# Variants of an antibody Fv against a putative pterin-4-alpha-carbinolamine dehydratase

The target was a putative pterin-4-alpha-carbinolamine dehydratase from Verrucomicrobiaceae.

Target sequence: MAELLEESKVAEHLATLPEWSREGAEIVRVYKFSSYMAGIDFVSQVAHVAEEANHHPDMLVGWRKVTVRLSTHSKGGLTKLDFALAKKVDGLVG

Starting heavy (HC) and light (LC) variable domains, each numbered sequentially: VH: EVQLVQSGAEVKKPGSSVKVSCKASGGTFRKSSFSWVRQAPGQGLEWMGGINPGFDKTNYAQKFQGRVTITADESTSTAYMELSSLRSEDTAVYYCARMLLKPTSVYSWGQGTLVTVSS VL: NFMLTQPHSVSESPGKTVTISCTRSSGSIGDYFVYWYQQRPGSAPTTVIYRSNKRPSGVPDRFSGSIDSSSNSASLTISGLKTEDEADYYCQSYDGSLGQRVFGGGTKLTVL

This is the structural model for those sequences.
């Protein structure tokens, strides 16, 4: 079971994710796309990765952008699982 | 069925440039991430950079920063890699590789383009 | 920057099992996906494992990929070796913070 991270550990993990920011108990990144459908395809890829990890982000699909929010709801904050998934999601786009 | 066809072999002098093309067929071009990878004779694979047209984003390996330019032309379904200031150690087979943004995404590889740099 | 280290060569008999390791020098191997490529002499590489442990359509189920966080390594395992498996094998990983992809040095598999 993943445990809530200390604030210092959250800061360390965020330092390795420069496109992500902290918003309260969540980490957030907005991904921008050259087309709306590229965003939809990205959401599909993220969904499959999340399902396999059994750890799921909230995703908001907008015009040529997707906002991804990660938190460990059962723990009320951030765990290693949130950062591990964020890194894998970043790898889908690079 | 995704196929990548690269331009033909080239012989270049040191200090010149080469531009290799990679035409994609099958699948939707904007749903692809393209990487360029080279292999010197008897050596391993070396990543040079890549482009994700869906993100309008290009990344380059630090070793090639300033010498490599990677572009994509959706209207012709073609990705390009241009390497400038060629040296003899740039002699290699240059591969393009494509990954479709689908649940079973994998790299597809072109046949390779031999670039020989000789003085 | 980081490196991926593979054994230079491995060999094993037909029908047996071989494991090729891929050790990451810095950062966690488990944080990013690992890909494995097969390259036969004179041919372009082909993908045999994607996203660390998935097989593309057409790749036999005797090919498998795994991650070991304790050794900070990925492994390609090929069971029931066939002579057609003789090839060079490369691992590849990604660092999203730097936008870099890195290949391992490659492993020559000989099936005797």
């Amino acid at each position: 079971m993943a445990e809530l991270l200390e604030e210092s550990k959250v800061a360390e993990h965020l330092a390795t994710l420069p496109e992500w920011s902290r918003e309260g108990a969540e980490i957030v990144r907005v991904y921008k796309f050259s087309s709306y459908m590229a965003g939809i395809d990205f959401v599909s890829q993220v969904a499959h990765v999340a399902e396999e990890a059994n750890h799921h982000p909230d995703m908001l699909v907008g015009w040529r952008k997707v906002t991804v929010r990660l938190s460990t709801h059962s723990k009320g904050g951030l765990t290693k699982l949130d950062f591990a998934l964020a890194k894998k999601v970043d790898g889908l786009v690079g | 069925e995704v196929q990548l066809v690269q331009s033909g072999a080239e012989v270049k002098k040191p200090g010149s440039s080469v531009k290799v093309s990679c035409k994609a067929s099958g699948g939707t071009f904007r749903k692809s991430s393209f990487s360029w990878v080279r292999q010197a004779p008897g050596q391993g694979l070396e990543w040079m950079g890549g482009i994700n047209p869906g993100f309008d984003k290009t990344n380059y390996a630090q070793k090639f920063q300033g010498r490599v330019t990677i572009t994509a032309d959706e209207s012709t379904s073609t990705a390009y890699m241009e390497l400038s200031s060629l040296r003899s150690e740039d002699t290699a087979v240059y591969y393009c590789a494509r990954m479709l943004l689908k649940p079973t995404s994998v790299y597809s590889w072109g046949q390779g383009t031999l670039v020989t740099v000789s003085s | 920057n980081f490196m991926l280290t593979q054994p230079h060569s491995v060999s094993e008999s037909p029908g047996k099992t071989v494991t090729i390791s891929c050790t990451r020098s810095s950062g966690s191997i488990g944080d990013y996906f690992v890909y494995w490529y097969q390259q036969r002499p004179g041919s372009a590489p082909t993908t045999v494992i994607y996203r660390s442990n998935k097989r593309p359509s057409g790749v036999p189920d005797r090919f498998s990929g795994s991650i070991d966080s304790s050794s900070n390594s990925a492994s390609l395992t090929i069971s029931g070796l066939k002579t057609e498996d003789e090839a060079d094998y490369y691992c590849q990983s990604y660092d999203g913070s730097l936008g870099q992809r890195v290949f391992g040095g490659g492993t020559k598999l000989t099936v005797l």

All structures and binding effects described here were predicted by computation, and none was measured in a laboratory.

Trial 1. With the starting design as the parent, tyrosine in place of HC Phe55 left predicted binding essentially unchanged. This CDR-H2 phenylalanine had rested against target Tyr31, Phe33 and Val93. Tyrosine kept those contacts, reached target Lys32 and formed a hydrogen bond with target Arg29. Elsewhere, hydrogen bonds were lost from HC Ser105 to target Gln45 and from LC Arg101 to the backbone of target Gly94. The added hydroxyl appeared to fit without offering a net benefit, and the parent was retained.

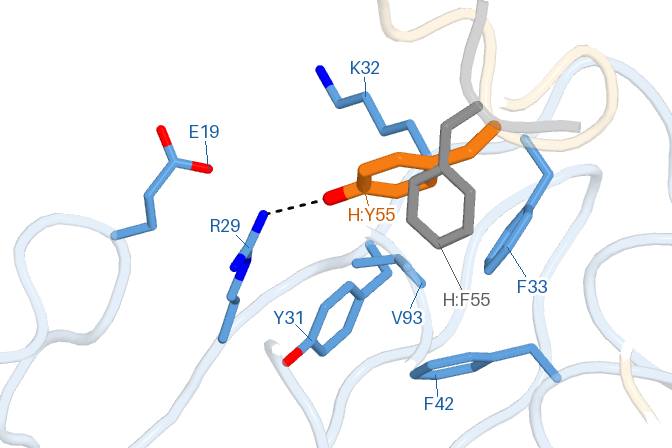
Tyrosine (orange) in place of HC Phe55 (gray), with target residues in blue, including Arg29, Tyr31, Phe33 and Val93. These views use one predicted model apiece and draw its polar contacts as dashes; the discussion ignores those that don't recur across predictions.

Trial 2. Phenylalanine in place of HC Leu101, in CDR-H3, made no appreciable difference to predicted binding. Either side chain lay against Gln45 on a target helix. A salt bridge appeared between LC Arg51 and target Glu52, but HC Phe55 lost contact with target Tyr31, and the hydrogen bonds lost in trial 1 were again absent. The site seemed to accept a larger hydrophobic group without rewarding it, and leucine stayed.

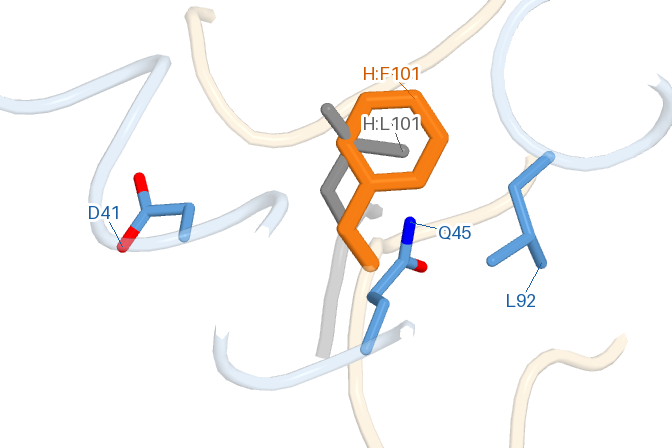
Phenylalanine in place of HC Leu101, beside target Asp41, Gln45 and Leu92.

Trial 3. Glutamine in place of LC Asp31 made predicted binding much weaker. In the parent, this CDR-L1 aspartate lay against Lys87 on a target helix and formed a salt bridge with it. The variant could not be placed reliably on the target, so its contacts were unknown. Glutamine can form hydrogen bonds but carries no charge to complement a lysine, which made loss of the ion pair a plausible cause. The change was discarded.

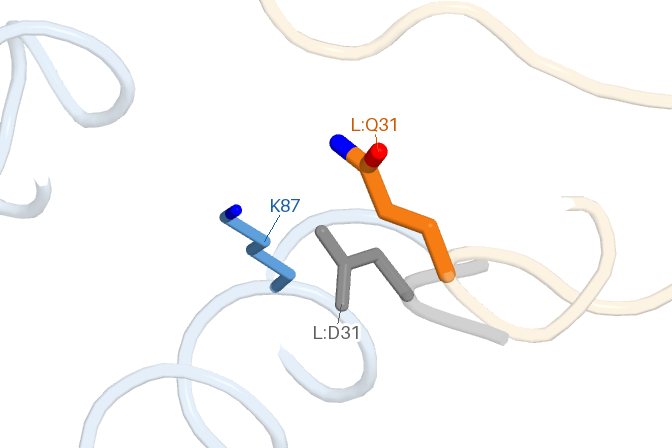
Glutamine in place of LC Asp31, with target Lys87.

Trial 4. With threonine in place of LC Arg101, predicted binding was weaker. The arginine had extended from CDR-L3 to donate hydrogen bonds to the backbone of target Gly91 and Gly94, at the C-terminal end of the chain. No dependable arrangement of the complex emerged for the variant. A short, branched threonine may have been unable to reach that stretch of backbone, and the parent was kept.

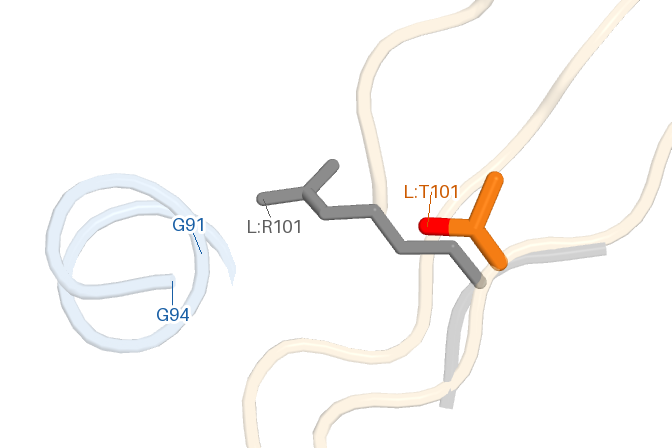
Threonine in place of LC Arg101, with target Gly91 and Gly94.

Trial 5. Aspartate in place of HC Ser33, together with histidine in place of LC Phe33, gave much weaker predicted binding. The CDR-H1 serine had only grazed target Gly94, whereas the CDR-L1 phenylalanine had packed against target Val49 and Lys88. The variant's position on the target was uncertain. Histidine may have been too polar for the valine and the aliphatic stem of the lysine, or a new negative charge may have been unwelcome near the target's C-terminus. Neither change was tested alone, and neither was carried forward.

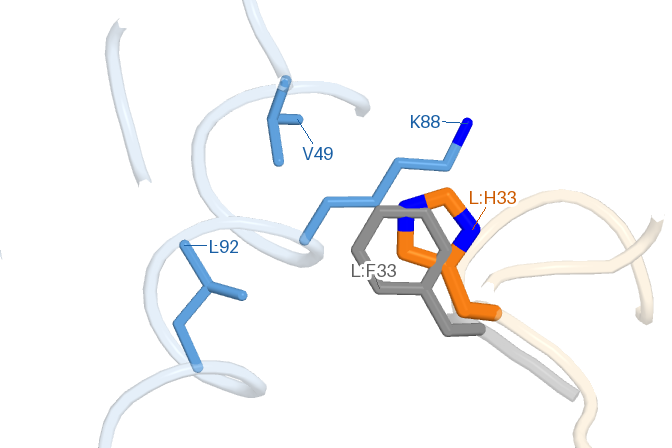
Histidine in place of LC Phe33, overlaid on the parent's pose, with target Val49, Lys88 and Leu92.

Trial 6. Asparagine in place of LC Asp31 resulted in weaker predicted binding. The parent's salt bridge to target Lys87 was not available to a neutral amide, and the modelled complex was too uncertain to show what replaced it. Because asparagine is close to aspartate in size and shape, this was a more direct test of charge than trial 3. Together, the two amides suggested that the negative charge itself mattered. Aspartate was retained.

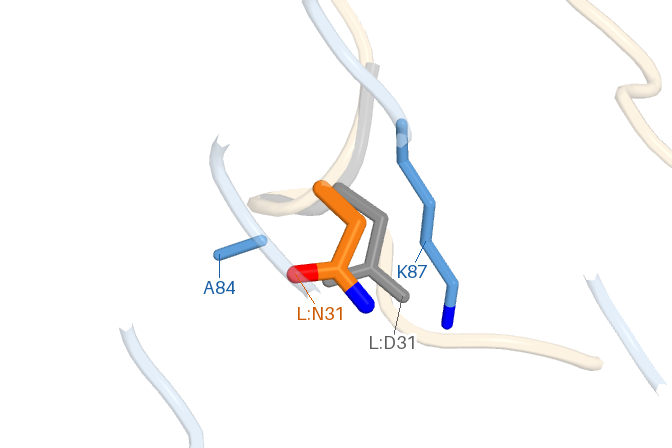
Asparagine in place of LC Asp31, near target Ala84 and Lys87.

Trial 7. For methionine in place of HC Arg30, predicted binding was about that of the parent. The CDR-H1 arginine had made only marginal contact with target Ser35, and methionine was similarly peripheral, brushing the neighboring Ser34 of the same target loop. In this parent, the position seemed to depend little on a positive charge. The change was not adopted.

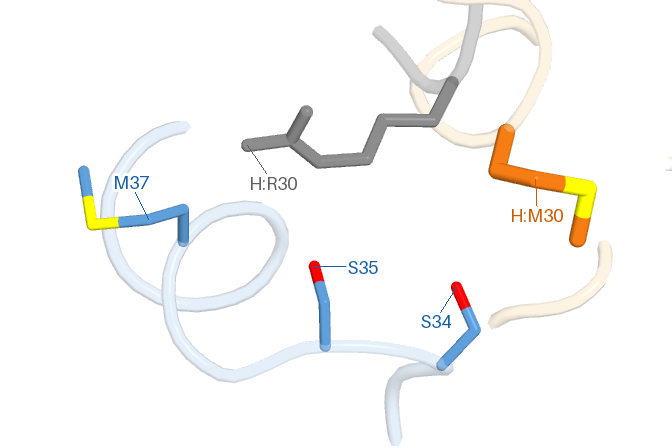
Methionine in place of HC Arg30, near target Ser34, Ser35 and Met37.

Trial 8. Arginine in place of HC Lys31, combined with methionine in place of HC Leu101, made predicted binding much stronger. The direct partners were unchanged: arginine preserved the packing and salt bridge from CDR-H1 to target Asp41, and methionine lay against target Gln45 as leucine had. Elsewhere, HC Pro103 gained contact with target Gln45 and LC Arg51 paired with target Glu52. Against this, HC Lys57 approached the like charge of target Arg29, HC Phe55 left target Tyr31, and HC Ser105 lost its hydrogen bond to target Gln45. The broad guanidinium group may have engaged the carboxylate better, or flexible methionine may have fitted the helix more closely, but the contacts did not explain the size of the gain, and neither change was isolated. The variant became the parent.

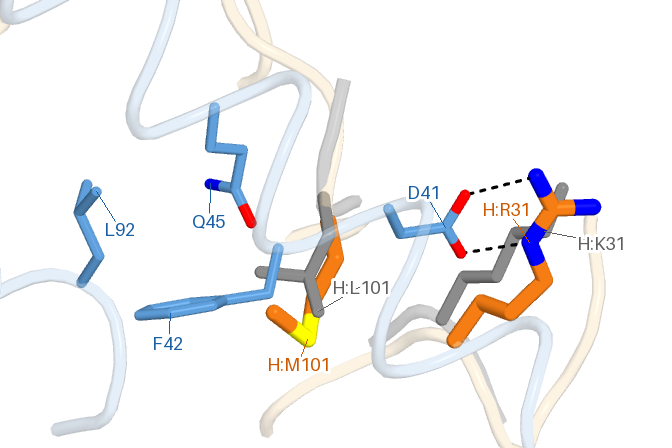
Arginine in place of HC Lys31 and methionine in place of HC Leu101, with target Asp41, Phe42, Gln45 and Leu92.

Trial 9. Serine in place of HC Gly54 had no clear effect on predicted binding. The CDR-H2 glycine had formed hydrogen bonds to target Ser34 through its backbone, and serine preserved them, as might be expected of bonds that need no side chain. New packing of HC Phe55 against target Tyr31 and of LC Arg101 against target Gly94 brought no evident advantage. Glycine was kept.

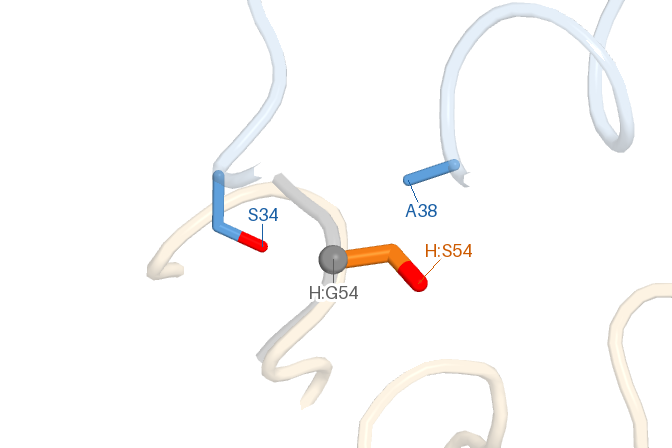
Serine in place of HC Gly54, with target Ser34 and Ala38.

Trial 10. With leucine in place of HC Pro53, predicted binding became much stronger. At this CDR-H2 position, both residues made a backbone hydrogen bond to target Ser34, and the differences lay elsewhere. HC Arg31 and HC Met101 now packed against target Ala38, HC Phe55 regained target Tyr31, and both HC Met101 and HC Pro103 lost contact with target Gln45. Proline restricts backbone geometry, so its replacement may have let the heavy-chain loops settle differently against the target helix, an indirect effect that could only be inferred. The change was carried into the new parent.

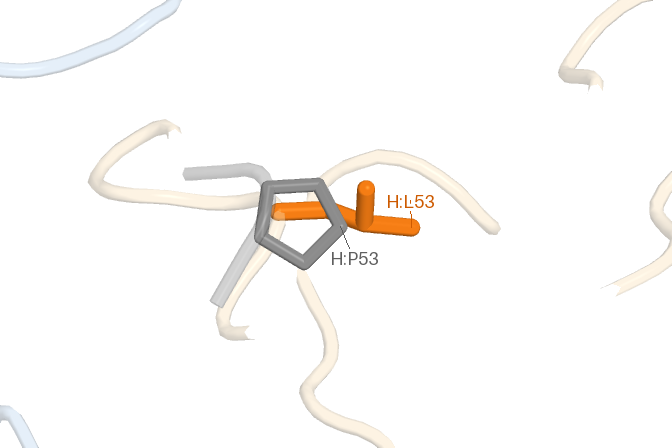
Close-up of leucine in place of HC Pro53.

Trial 11. Pairing isoleucine in place of HC Phe55 with isoleucine in place of LC Arg51 led to weaker predicted binding. The phenylalanine had contacted target Tyr31, Phe33, Phe42 and Val93, of which isoleucine kept only Phe33 and Val93. In CDR-L2, the arginine had lightly touched target His48 and Val49, and its replacement only skimmed target Glu52. Contacts from HC Asp56 to target Ser34 and from HC Met101 to target Phe42 also disappeared. A poor fit of the beta-branched side chain at HC position 55 could have been responsible, as could removal of a positive charge near target Glu52. The two could not be separated, and both changes were dropped.

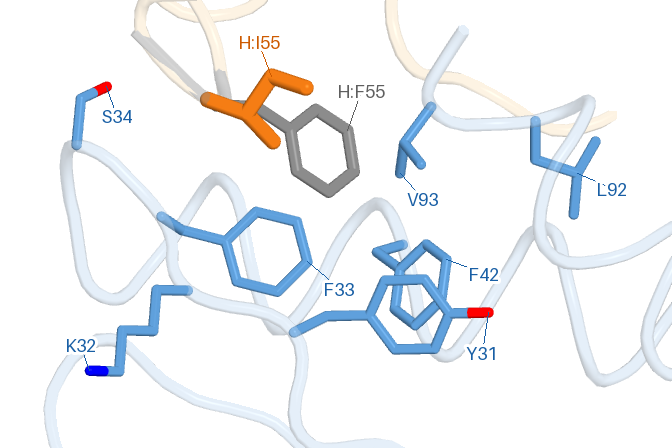
Isoleucine in place of HC Phe55, among target residues including Tyr31, Phe33, Phe42 and Val93.

Trial 12. Lysine in place of LC Gly99 produced stronger predicted binding. The CDR-L3 glycine had made no consistent contact with the target, whereas lysine formed a salt bridge with Glu19 in a target loop. The long, positively charged side chain probably helped by reaching an acidic group that glycine could not, extending the interface without displacing other contacts. This variant became the parent.

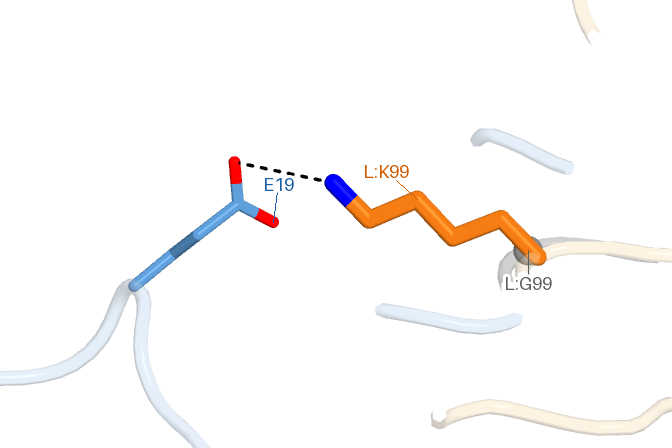
Lysine in place of LC Gly99, with target Glu19.

Trial 13. Leucine in place of HC Phe55 left predicted binding about the same. Leucine maintained packing against target Phe33 and Val93 but gave up target Tyr31 and Phe42, and HC Asp56 lost contact with target Ser34. An aromatic ring therefore seemed dispensable. Since isoleucine had given up the same contacts, their loss alone was unlikely to explain trial 11. The parent was unchanged.

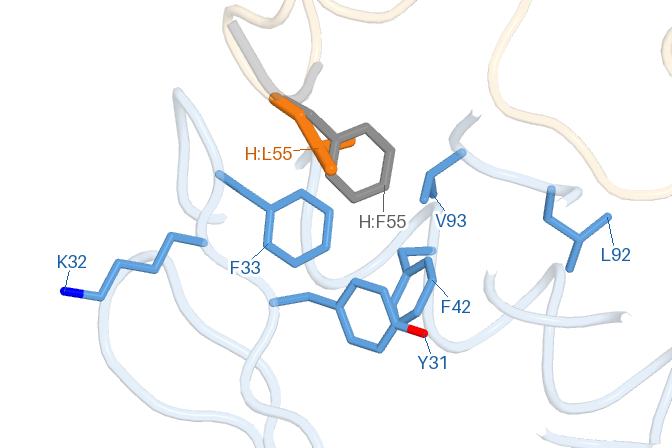
Leucine in place of HC Phe55, with nearby target residues including Tyr31, Phe33, Phe42 and Val93.

Trial 14. When serine in place of HC Gly54 was combined with glycine in place of LC Lys99, predicted binding was weaker. Serine again preserved the backbone hydrogen bonds to target Ser34, while the return to glycine removed the salt bridge to target Glu19. HC Arg31 and HC Met101 lost contact with target Ala38, the methionine also left target Phe42, and HC Pro103 regained target Gln45. Given trials 9 and 12, loss of the lysine was the likelier cause, although serine had been tested alone only in an earlier parent. Neither change was kept.

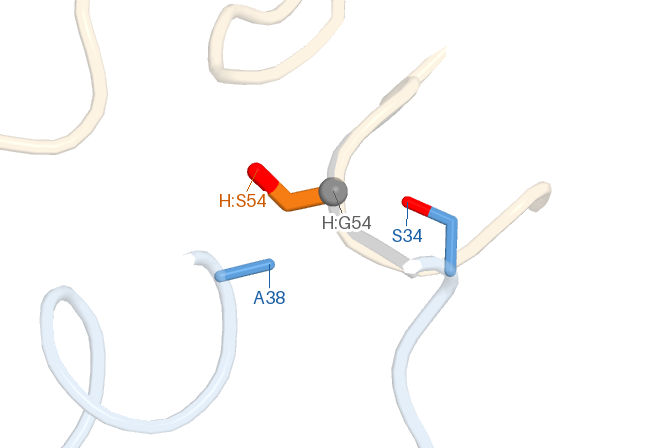
Serine in place of HC Gly54, shown beside target Ser34 and Ala38.

Trial 15. Arginine in place of HC Asp56 made predicted binding neither clearly stronger nor weaker. Both residues rested against target Ser34 from CDR-H2, and arginine also brought its positive charge close to target Arg64. Tolerance of this charge reversal suggested that the position contributed little electrostatically, in contrast to LC Asp31. Aspartate remained in the parent.

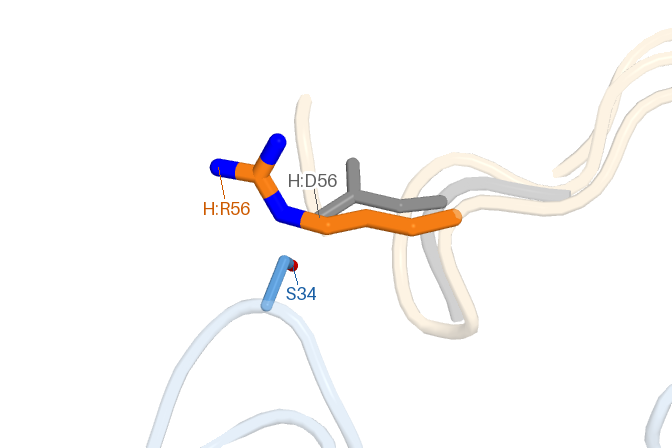
Arginine in place of HC Asp56, with target Ser34.

Trial 16. Tyrosine in place of HC Phe55, now tested in the parent from trial 12, gave similar predicted binding. As in trial 1, tyrosine added a hydrogen bond to target Arg29 and contact with target Lys32 while retaining target Tyr31, Phe33 and Val93. Contact with target Phe42 was lost, and LC Lys99 came near the positive charge of target Arg29. These effects may have offset each other, or the new hydrogen bond may have been worth little in competition with water. Phenylalanine was retained.

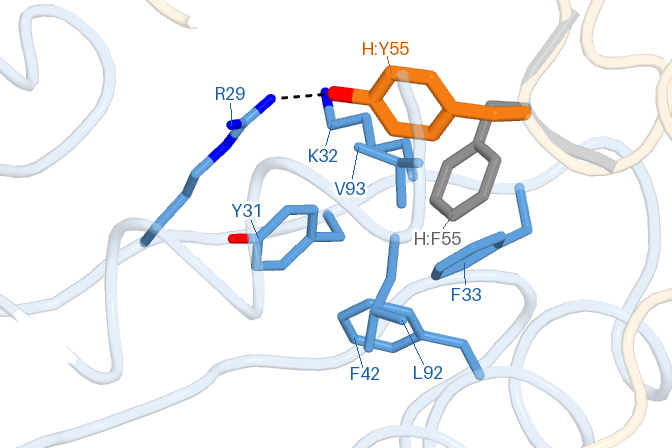
Tyrosine in place of HC Phe55, with target residues including Arg29, Tyr31, Lys32, Phe33 and Phe42.

Trial 17. With tyrosine in place of LC Arg101, predicted binding held roughly steady. The arginine's hydrogen bond to the backbone of target Gly94 gave way to packing against that residue, and HC Asn59 supplied a hydrogen bond to the same backbone. Set beside threonine in trial 4, albeit in a different parent, this suggested that reach mattered more here than positive charge. The change was not carried forward.

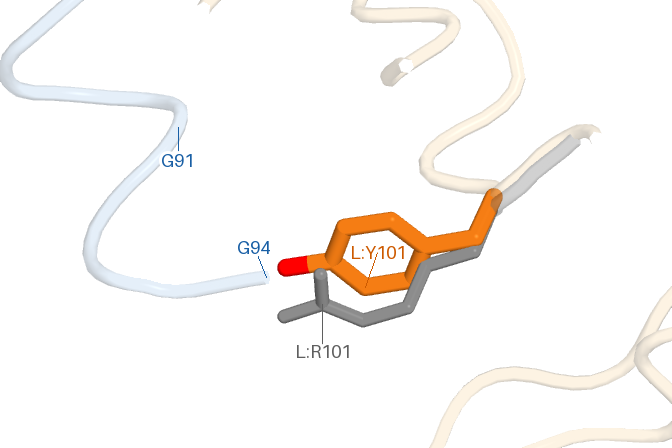
Tyrosine in place of LC Arg101, beside target Gly91 and Gly94.

The best design overall was that of trial 12, with much stronger predicted binding than the starting design. It carried arginine in place of HC Lys31, leucine in place of HC Pro53, methionine in place of HC Leu101 and lysine in place of LC Gly99, and its interface was modelled with confidence.

Final sequences: VH: EVQLVQSGAEVKKPGSSVKVSCKASGGTFRRSSFSWVRQAPGQGLEWMGGINLGFDKTNYAQKFQGRVTITADESTSTAYMELSSLRSEDTAVYYCARMLMKPTSVYSWGQGTLVTVSS VL: NFMLTQPHSVSESPGKTVTISCTRSSGSIGDYFVYWYQQRPGSAPTTVIYRSNKRPSGVPDRFSGSIDSSSNSASLTISGLKTEDEADYYCQSYDGSLKQRVFGGGTKLTVL

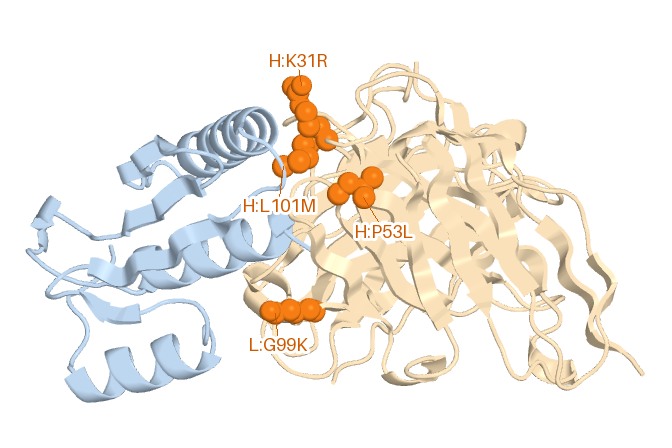
The whole final complex, with the target in pale blue, the binder in pale orange and side chains that differ from the starting design as orange spheres.

Against this target, the predictions favored complementary charges at specific sites. The clearest were an acidic residue at LC position 31, facing target Lys87, and a long basic residue at LC position 99, reaching target Glu19. HC Arg31 paired with target Asp41, and flexible, hydrophobic HC Met101 lay against target Ala38, Asp41 and Phe42, although these two binder residues were shown to help only as a pair. A salt bridge from LC Lys54 to target Glu52 was also present but was never tested.

In CDR-H2, the predictions favored leucine over proline at HC position 53. They accepted glycine or, in an earlier parent, serine at HC position 54, whose backbone bonded to target Ser34, and phenylalanine, tyrosine or leucine at HC position 55, against target Phe33 and Val93. At LC position 101, they preferred a side chain large enough to reach target Gly94, such as arginine or tyrosine. They argued against neutral amides at LC position 31, threonine at LC position 101 and glycine at LC position 99. Aspartate at HC position 33 with histidine at LC position 33 was disfavored as a combination, as was isoleucine at both HC position 55 and LC position 51. The cautious reading was to avoid both pairs and to preserve the nonpolar ring of LC Phe33 against target Val49 and Lys88.